Student: The target is Protein NO VEIN C-terminal domain-containing protein, from Betaproteobacteria bacterium TMED156: MARNETKLWRKFKEKTPNIIWTRIENSASFGTPDLLGYNKNNTFFTVEMKVIKRYFKFSPHQKSFHIRHPKNSFILAETLAPCSVKLYEGSQILSLVSCTVVPEPLACDFNNISLYLDSL

The starting nanobody, numbered sequentially, is: QVQLVESGGGLVQAGDSLRLSCAASGRTSRILAMAWFRQAPGKEREFVAAINLIDGSAYYADSVRGRFTISKDNAKNTVNLRMNSLKSEDTAIYYCAASRRLFPWGELSEEHFDYWGQGTQVTVSS

Predicted starting complex, target first:
Amino acid sequence: MARNETKLWRKFKEKTPNIIWTRIENSASFGTPDLLGYNKNNTFFTVEMKVIKRYFKFSPHQKSFHIRHPKNSFILAETLAPCSVKLYEGSQILSLVSCTVVPEPLACDFNNISLYLDSL
Amino acid sequence: QVQLVESGGGLVQAGDSLRLSCAASGRTSRILAMAWFRQAPGKEREFVAAINLIDGSAYYADSVRGRFTISKDNAKNTVNLRMNSLKSEDTAIYYCAASRRLFPWGELSEEHFDYWGQGTQVTVSS
Repeated sequence: MARNETKLWRKFKEKTPNIIWTRIENSASFGTPDLLGYNKNNTFFTVEMKVIKRYFKFSPHQKSFHIRHPKNSFILAETLAPCSVKLYEGSQILSLVSCTVVPEPLACDFNNISLYLDSL
Repeated sequence: QVQLVESGGGLVQAGDSLRLSCAASGRTSRILAMAWFRQAPGKEREFVAAINLIDGSAYYADSVRGRFTISKDNAKNTVNLRMNSLKSEDTAIYYCAASRRLFPWGELSEEHFDYWGQGTQVTVSS
């Protein structure tokens, strides 16, 4: 069974060569994001990965994490149909689950997302 | 907030060159892209050129490719549009725009830009 988030991670890593990634696979804290990144400007940040069909779904712990860490926390989203990849500010997590208006992304496509994260 | 001020517009002859500048002030640290749009009388505003402020890459409308050059001056928080071989069709109000976001060049539209200048008039006489 291929996990859609595992496929997203492999593409993301390949497309972000200037970022040192640590995958957070065994966390004692619920809601901890999937990835810790470190760029060439010596900036740490986190990325929560989501592959979605229709609506964003986050656990209460994930919502709490992104609300409590309003800077340098991000959500990387891939839609499966049509396939596209977008980066969002993590602090907008409650707006992303809304049924009315989805916030504008910070960057679209992997190249622009890489440039965005490199600039932090 | 961010303020954008265009300068360098004026009246020129066909075939002449002109340089427009856009100065950005305020909270500019997260401005990632800048662009020029133009609006001729009786027409919709149209894209002219854009620049990614991180990697310096530029994109041009087909109508200006090869004649116009967009560039940045990081020391002054300015973006310039050098316009060569001007034609009467280039007569328009030229608007500077800025974005805190990055999108594929082929998908750019007015909605992608968060800040706009007041415009500068360029008139090209034959």

Tutor: Every structure and outcome here is a computed prediction, plausible perhaps, but not measured.

Student: What does p.Ile31Leu/p.Ala33Ile/p.Phe103Tyr/p.His112Lys do?

Tutor: It outperforms the start in silico and becomes the incumbent. In CDR3, Tyr103 keeps phenylalanine's packing on target Pro105 and Cys108 and its backbone hydrogen bond to target Asn112, adding a hydrogen bond to target Glu104. Lys112 forms a salt bridge with that glutamate, where histidine had no steady contact. A hydroxyl and a positive charge both suit a carboxylate, though no swap is isolated. CDR1 positions 31 and 33 stay off the interface.

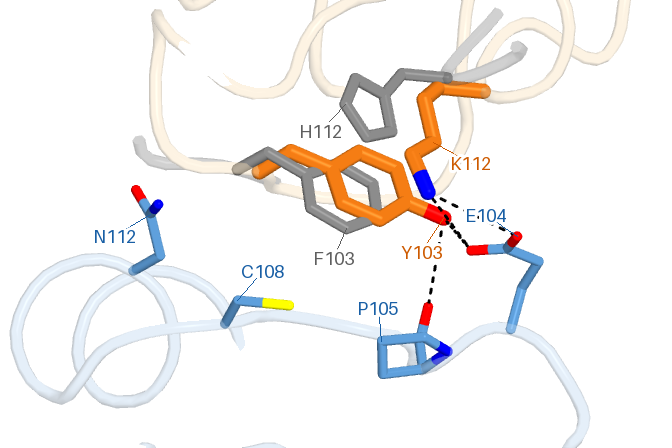
The swaps p.Phe103Tyr/p.His112Lys (old side chains gray, new orange) beside target Glu104, Pro105, Cys108 and Asn112 (blue). In every panel, a dashed line is a polar contact in that particular model; some don't hold up in repeat predictions, and the text doesn't count them.

Student: What about p.Asn52Val/p.Leu102Pro/p.Tyr103Val?

Tutor: It scores far below the incumbent, with no reliable docking. Binder Leu102 pairs its backbone with target strand residues Leu106 and Cys108, and rests against target Ala107, Asn112 and Tyr116. Proline lacks the amide hydrogen for such pairing, and Val103 lacks the hydroxyl, so either could matter. CDR2's Asn52 only grazes the target.

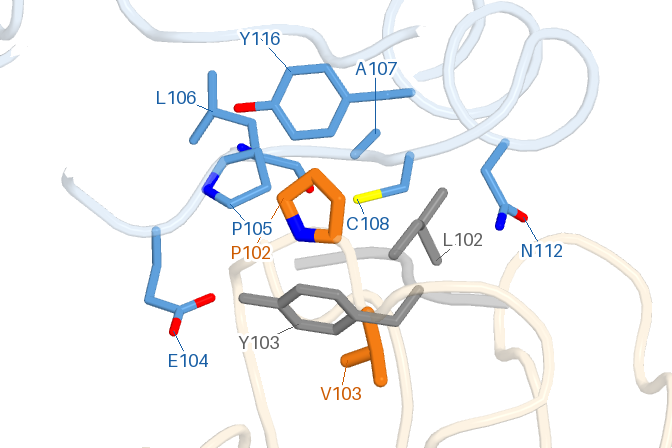
The swaps p.Leu102Pro/p.Tyr103Val, overlaid on the earlier pose, near target Glu104, Leu106, Cys108 and Tyr116.

Student: And p.Arg101Pro/p.Pro104Ala?

Tutor: Predicted binding is much weaker, and the placement is uncertain. Binder Arg101 lies along target Glu104, Pro105 and Leu106, hydrogen-bonding to the Pro105 backbone, while binder Pro104 sits against target Cys108. Removing one proline and introducing another may reshape CDR3, besides costing arginine's reach.

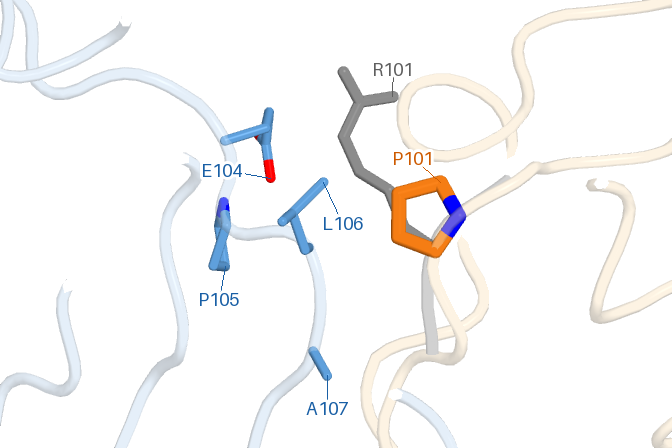
The swap p.Arg101Pro, superimposed on the earlier pose, with target Glu104 through Ala107.

Student: How does p.Arg101Leu/p.Pro104Thr fare?

Tutor: It underperforms badly in silico, without a convincing pose. Leucine offers greasy bulk but no side-chain hydrogen bond for the target backbone, and threonine lacks proline's rigid ring. Either loss could be responsible.

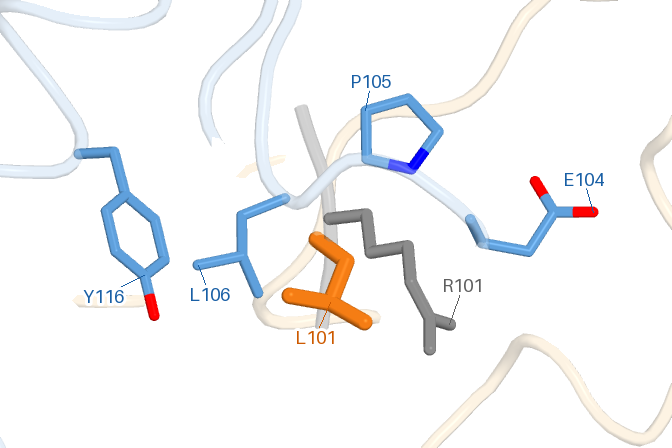
The swap p.Arg101Leu with target Glu104, Pro105, Leu106 and Tyr116.

Student: What happens with p.Ser29Asp/p.Ile54Leu/p.Ala58Thr?

Tutor: This variant is predicted to bind more tightly and takes over as incumbent. In CDR2, Leu54 lies against target helix residues Leu115 and Ser119, just as isoleucine does. Binder positions 29 and 58 make no lasting contact before or after. Leucine's shape may fit better, but the contacts don't explain the gain.

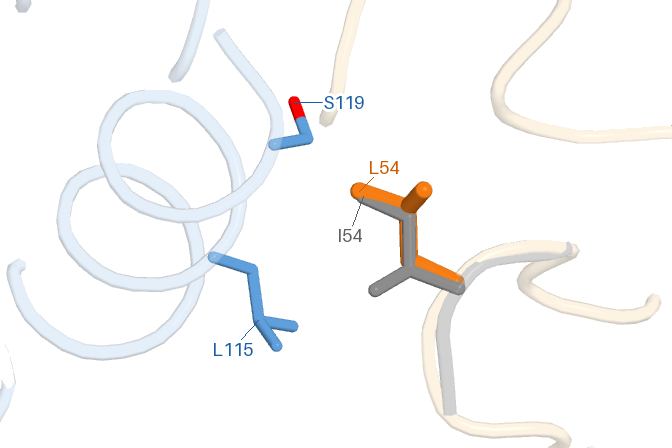
The swap p.Ile54Leu beside target Leu115 and Ser119.

Student: And p.Leu54Tyr/p.Asp55Ser/p.Leu102Gly?

Tutor: It scores far below the incumbent, and the nanobody docks differently. Tyr54 leaves target Leu115 and Ser119 for Lys71, Asn72, Phe74, Glu89 and Leu120. Binder position 55 shifts from target Leu115 to Leu120. Gly102 loses the strand pairing and merely brushes the helix. The new contacts apparently cannot replace that anchor.

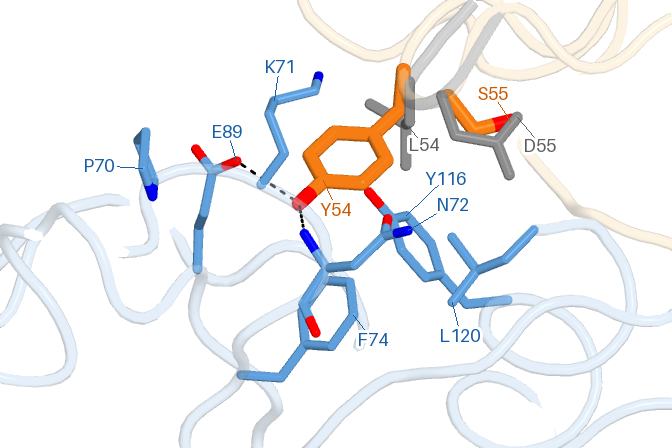
The swaps p.Leu54Tyr/p.Asp55Ser, with the old binder overlaid on the new pose, near target Lys71, Phe74, Glu89 and Leu120.

Student: What comes of p.Arg30Leu/p.Asp55Val/p.Tyr103Met?

Tutor: The combination is predicted to be severely damaging, leaving no trustworthy pose. CDR1's Arg30 hydrogen-bonds to target Ser119, including its backbone, which a leucine side chain cannot do. Met103 lacks the hydroxyl for target Glu104, and Val55 alters a contact with target Leu115. Losing polar links at both ends plausibly hurts.

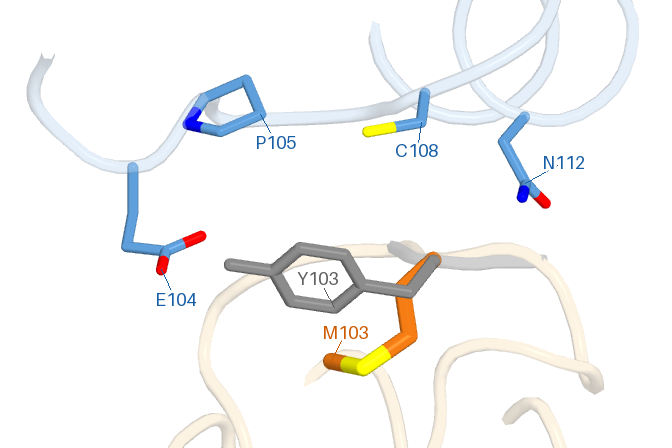
The swap p.Tyr103Met, placed on the earlier pose, with target Glu104, Pro105, Cys108 and Asn112.

Student: How about p.Arg30Tyr/p.Leu54Gln/p.Tyr103Val?

Tutor: It falls far below the incumbent, with docking unresolved. Tyr30 can donate a hydrogen bond, but may lack arginine's flexible reach toward target Ser119. Gln54 brings a polar amide to the spot beside greasy target Leu115, and Val103 gives up ring and hydroxyl.

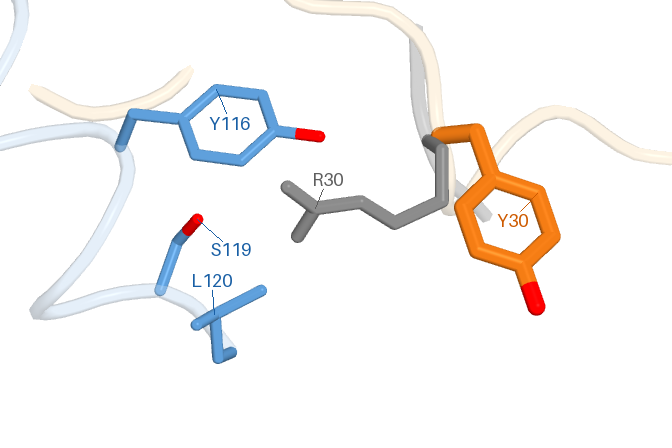
The swap p.Arg30Tyr, overlaid on the earlier pose, near target Tyr116, Ser119 and Leu120.

Student: What does p.Leu32Ile/p.Leu54Ile/p.Arg101Lys give?

Tutor: Much weaker predicted binding and no dependable pose, though each swap is conservative. Binder Leu32 rests on target Tyr116, where earlier branching might fit poorly. Lys101 keeps the charge but loses arginine's flat, hydrogen-bonding head. Ile54 docks in earlier designs, so the other swaps are likelier causes of the lost pose.

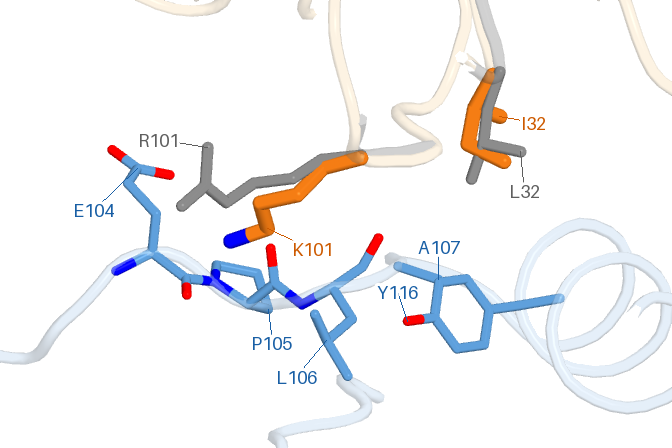
The swaps p.Arg101Lys/p.Leu32Ile, superimposed on the earlier pose, with target Glu104, Pro105, Leu106 and Tyr116.

Student: And p.Ser99Thr/p.Phe113Leu?

Tutor: This pair is predicted to be advantageous and becomes the incumbent. Neither CDR3 position steadily touches the target, before or after. Binder Arg101 gains a hydrogen bond to the target Glu104 backbone, while binder Tyr103 stops packing on target Pro105. The swaps may adjust the loop's shape indirectly.

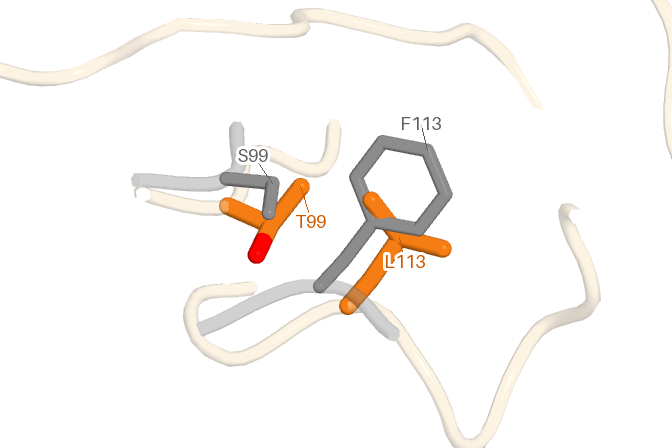
The swaps p.Ser99Thr/p.Phe113Leu, with no target residue close enough to draw.

Student: What about p.Arg101Leu/p.Leu102Val/p.Pro104Val?

Tutor: It underperforms heavily in silico, with no credible placement. Leu101 cannot reproduce arginine's bonds to the target backbone. Val102 keeps its amide hydrogen but may be too short to reach target Tyr116, and Val104 removes the ring beside target Cys108. Hydrophobicity alone seems insufficient here.

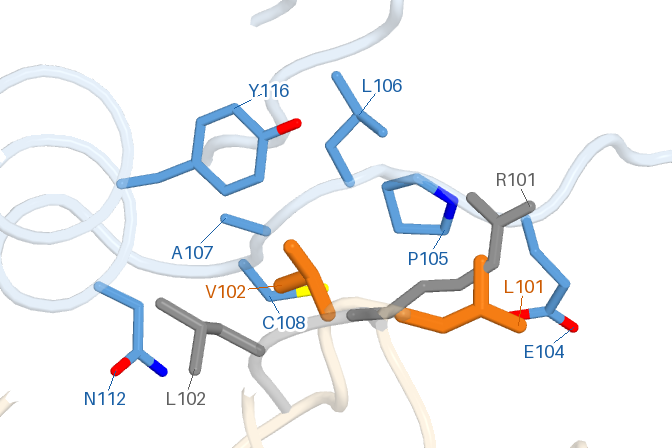
The swaps p.Leu102Val/p.Arg101Leu, placed on the earlier pose, along target Glu104 through Cys108 and Tyr116.

Student: How does p.Arg30Val/p.Arg101Glu/p.Tyr103Phe/p.Lys112Tyr do?

Tutor: It is predicted to bind far more weakly, and its position is uncertain. Around target Glu104, it removes the lysine's charge and Tyr103's hydroxyl, and introduces Glu101, which probably repels the acid. Val30 also forfeits the side-chain bonding to target Ser119.

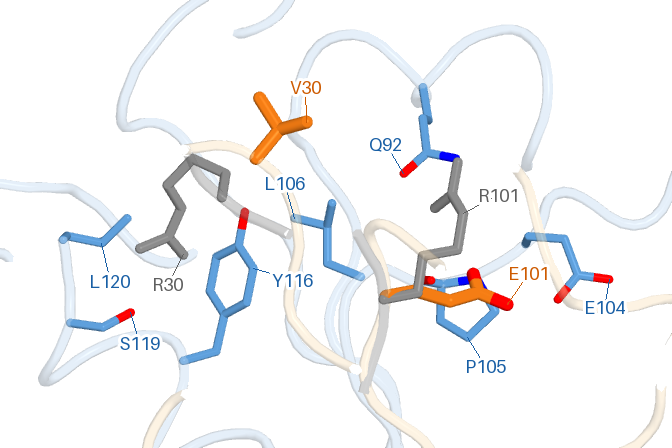
The swaps p.Arg101Glu/p.Arg30Val, overlaid on the earlier pose, near target Glu104, Pro105 and Ser119.

Student: And p.Leu54Tyr/p.Tyr103Thr?

Tutor: It scores far below the incumbent and finds no convincing pose. Threonine has a hydroxyl, but is probably too short to reach target Glu104. Tyr54 may crowd the spot leucine fills beside target Leu115 and Ser119.

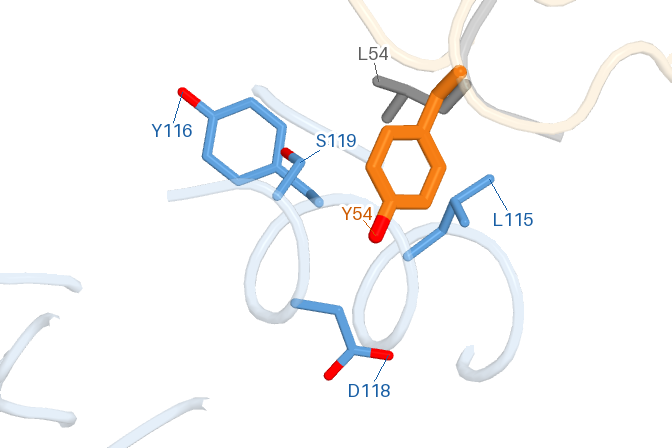
The swap p.Leu54Tyr, superimposed on the earlier pose, with target Leu115, Tyr116, Asp118 and Ser119.

Student: What happens with p.Asp55Gly/p.Leu102Val/p.Pro104Phe/p.Lys112Arg?

Tutor: Predicted binding is much weaker, with docking unsettled. Gly55 has no side chain to lay against target Leu115, Val102 shortens the anchor, and Phe104 adds bulk near target Cys108. Arg112 could in principle keep the salt bridge, so this says little against it.

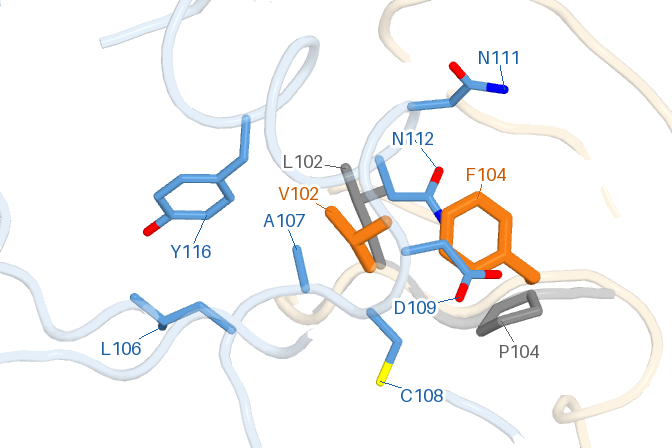
The swaps p.Leu102Val/p.Pro104Phe, placed on the earlier pose, near target Leu106, Cys108, Asn112 and Tyr116.

Student: What of p.Arg30Met/p.Asp55Arg?

Tutor: The pair is predicted to be very damaging, and no reliable pose emerges. Methionine is long but cannot replace arginine's hydrogen bonds to target Ser119. Arg55 adds bulk and reverses the charge beside target Leu115. CDR3 is unchanged, suggesting that the other loops matter too.

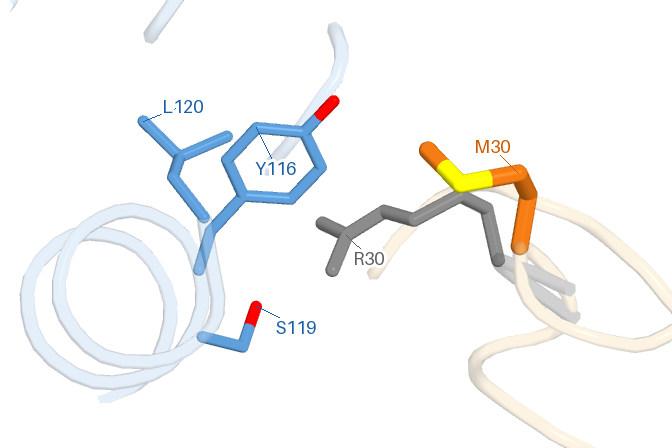
The swap p.Arg30Met, overlaid on the earlier pose, beside target Tyr116, Ser119 and Leu120.

Student: And p.Leu31Ile/p.Leu54Ile/p.Thr99Ser/p.Lys112His?

Tutor: These reversions score far below the incumbent, though the nanobody still docks. Ile54 keeps leucine's partners, and binder positions 31 and 99 stay clear of the target. His112 only grazes target Glu104, and the lost salt bridge is the most visible suspect. Added contacts from binder Tyr103 and Pro104 to target Cys108, Asn112 and Asp109 don't compensate.

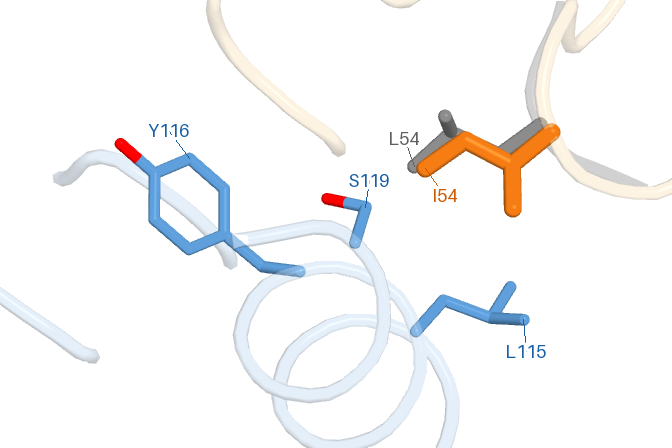
The swap p.Leu54Ile with target Leu115, Tyr116 and Ser119.

Student: How about p.Leu102Tyr/p.Lys112Pro?

Tutor: It underperforms sharply in silico, lacking a dependable pose. Tyrosine may be too large for leucine's place between the target strand and helix. Pro112 removes the charge facing target Glu104 and could distort CDR3.

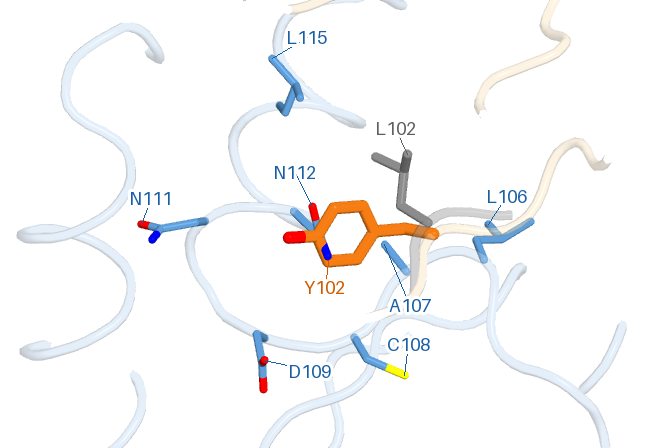
The swap p.Leu102Tyr, superimposed on the earlier pose, near target Leu106, Cys108, Asn112 and Leu115.

Student: What does p.Arg30Lys/p.Leu54Trp/p.Glu107Tyr do?

Tutor: It is predicted to bind much more weakly, with no clear placement. Lys30 may not match arginine's bonding to target Ser119, and Trp54 may crowd target Leu115. CDR3's Glu107 only skims target Cys83 and Cys108, so tyrosine's effect there is unclear.

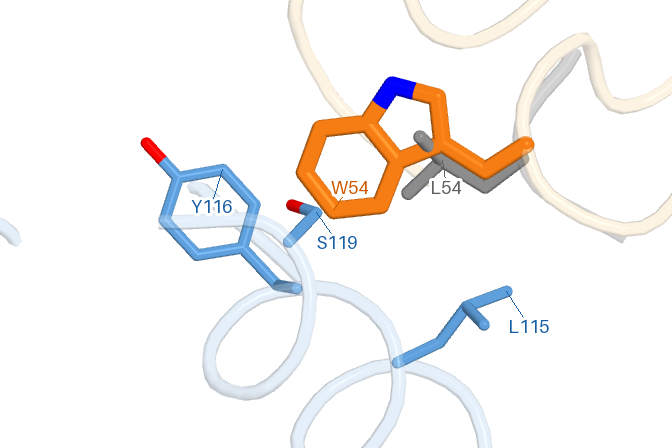
The swap p.Leu54Trp, placed on the earlier pose, beside target Leu115, Tyr116 and Ser119.

Student: Which design comes out best?

Tutor: The one carrying p.Ser29Asp/p.Ile31Leu/p.Ala33Ile/p.Ile54Leu/p.Ala58Thr/p.Ser99Thr/p.Phe103Tyr/p.His112Lys/p.Phe113Leu. It far outperforms the start in silico, with a confidently predicted interface: QVQLVESGGGLVQAGDSLRLSCAASGRTDRLLIMAWFRQAPGKEREFVAAINLLDGSTYYADSVRGRFTISKDNAKNTVNLRMNSLKSEDTAIYYCAATRRLYPWGELSEEKLDYWGQGTQVTVSS

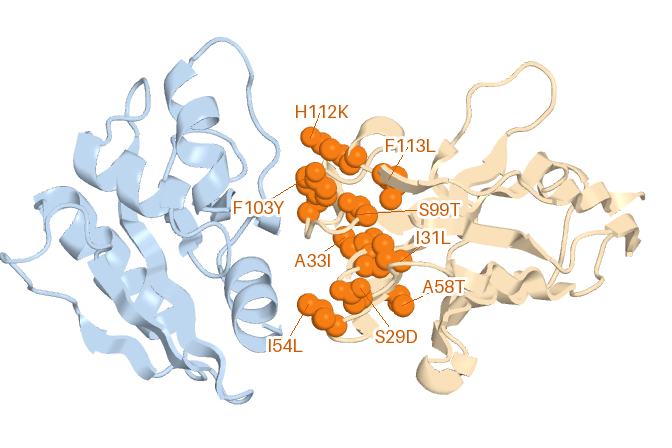
The final complex, target pale blue and binder pale orange, with side chains that differ from the start as orange spheres.

Student: So what does this target want from a binder?

Tutor: The predictions favor a CDR3 anchored by Leu102, pairing its backbone with target Leu106 and Cys108 while its side chain meets the helix. Flanking it, they favor Arg101 for the target loop's backbone and a compact Pro104 against target Cys108. Target Glu104 appears to want a long hydrogen-bond donor and a positive charge, supplied by binder Tyr103 and Lys112.

Along the target helix, they favor binder Arg30 bonding to Ser119, medium-sized aliphatic side chains at binder positions 32 and 54 against Tyr116 and Leu115, and binder Asp55 left in place.

They disfavor shrinking or enlarging binder Leu102, replacing those arginines or Pro104, adding prolines to CDR3, putting aromatics at binder position 54, and stripping target Glu104 of its partners. Because the swaps always come in groups, each single-position preference remains an inference.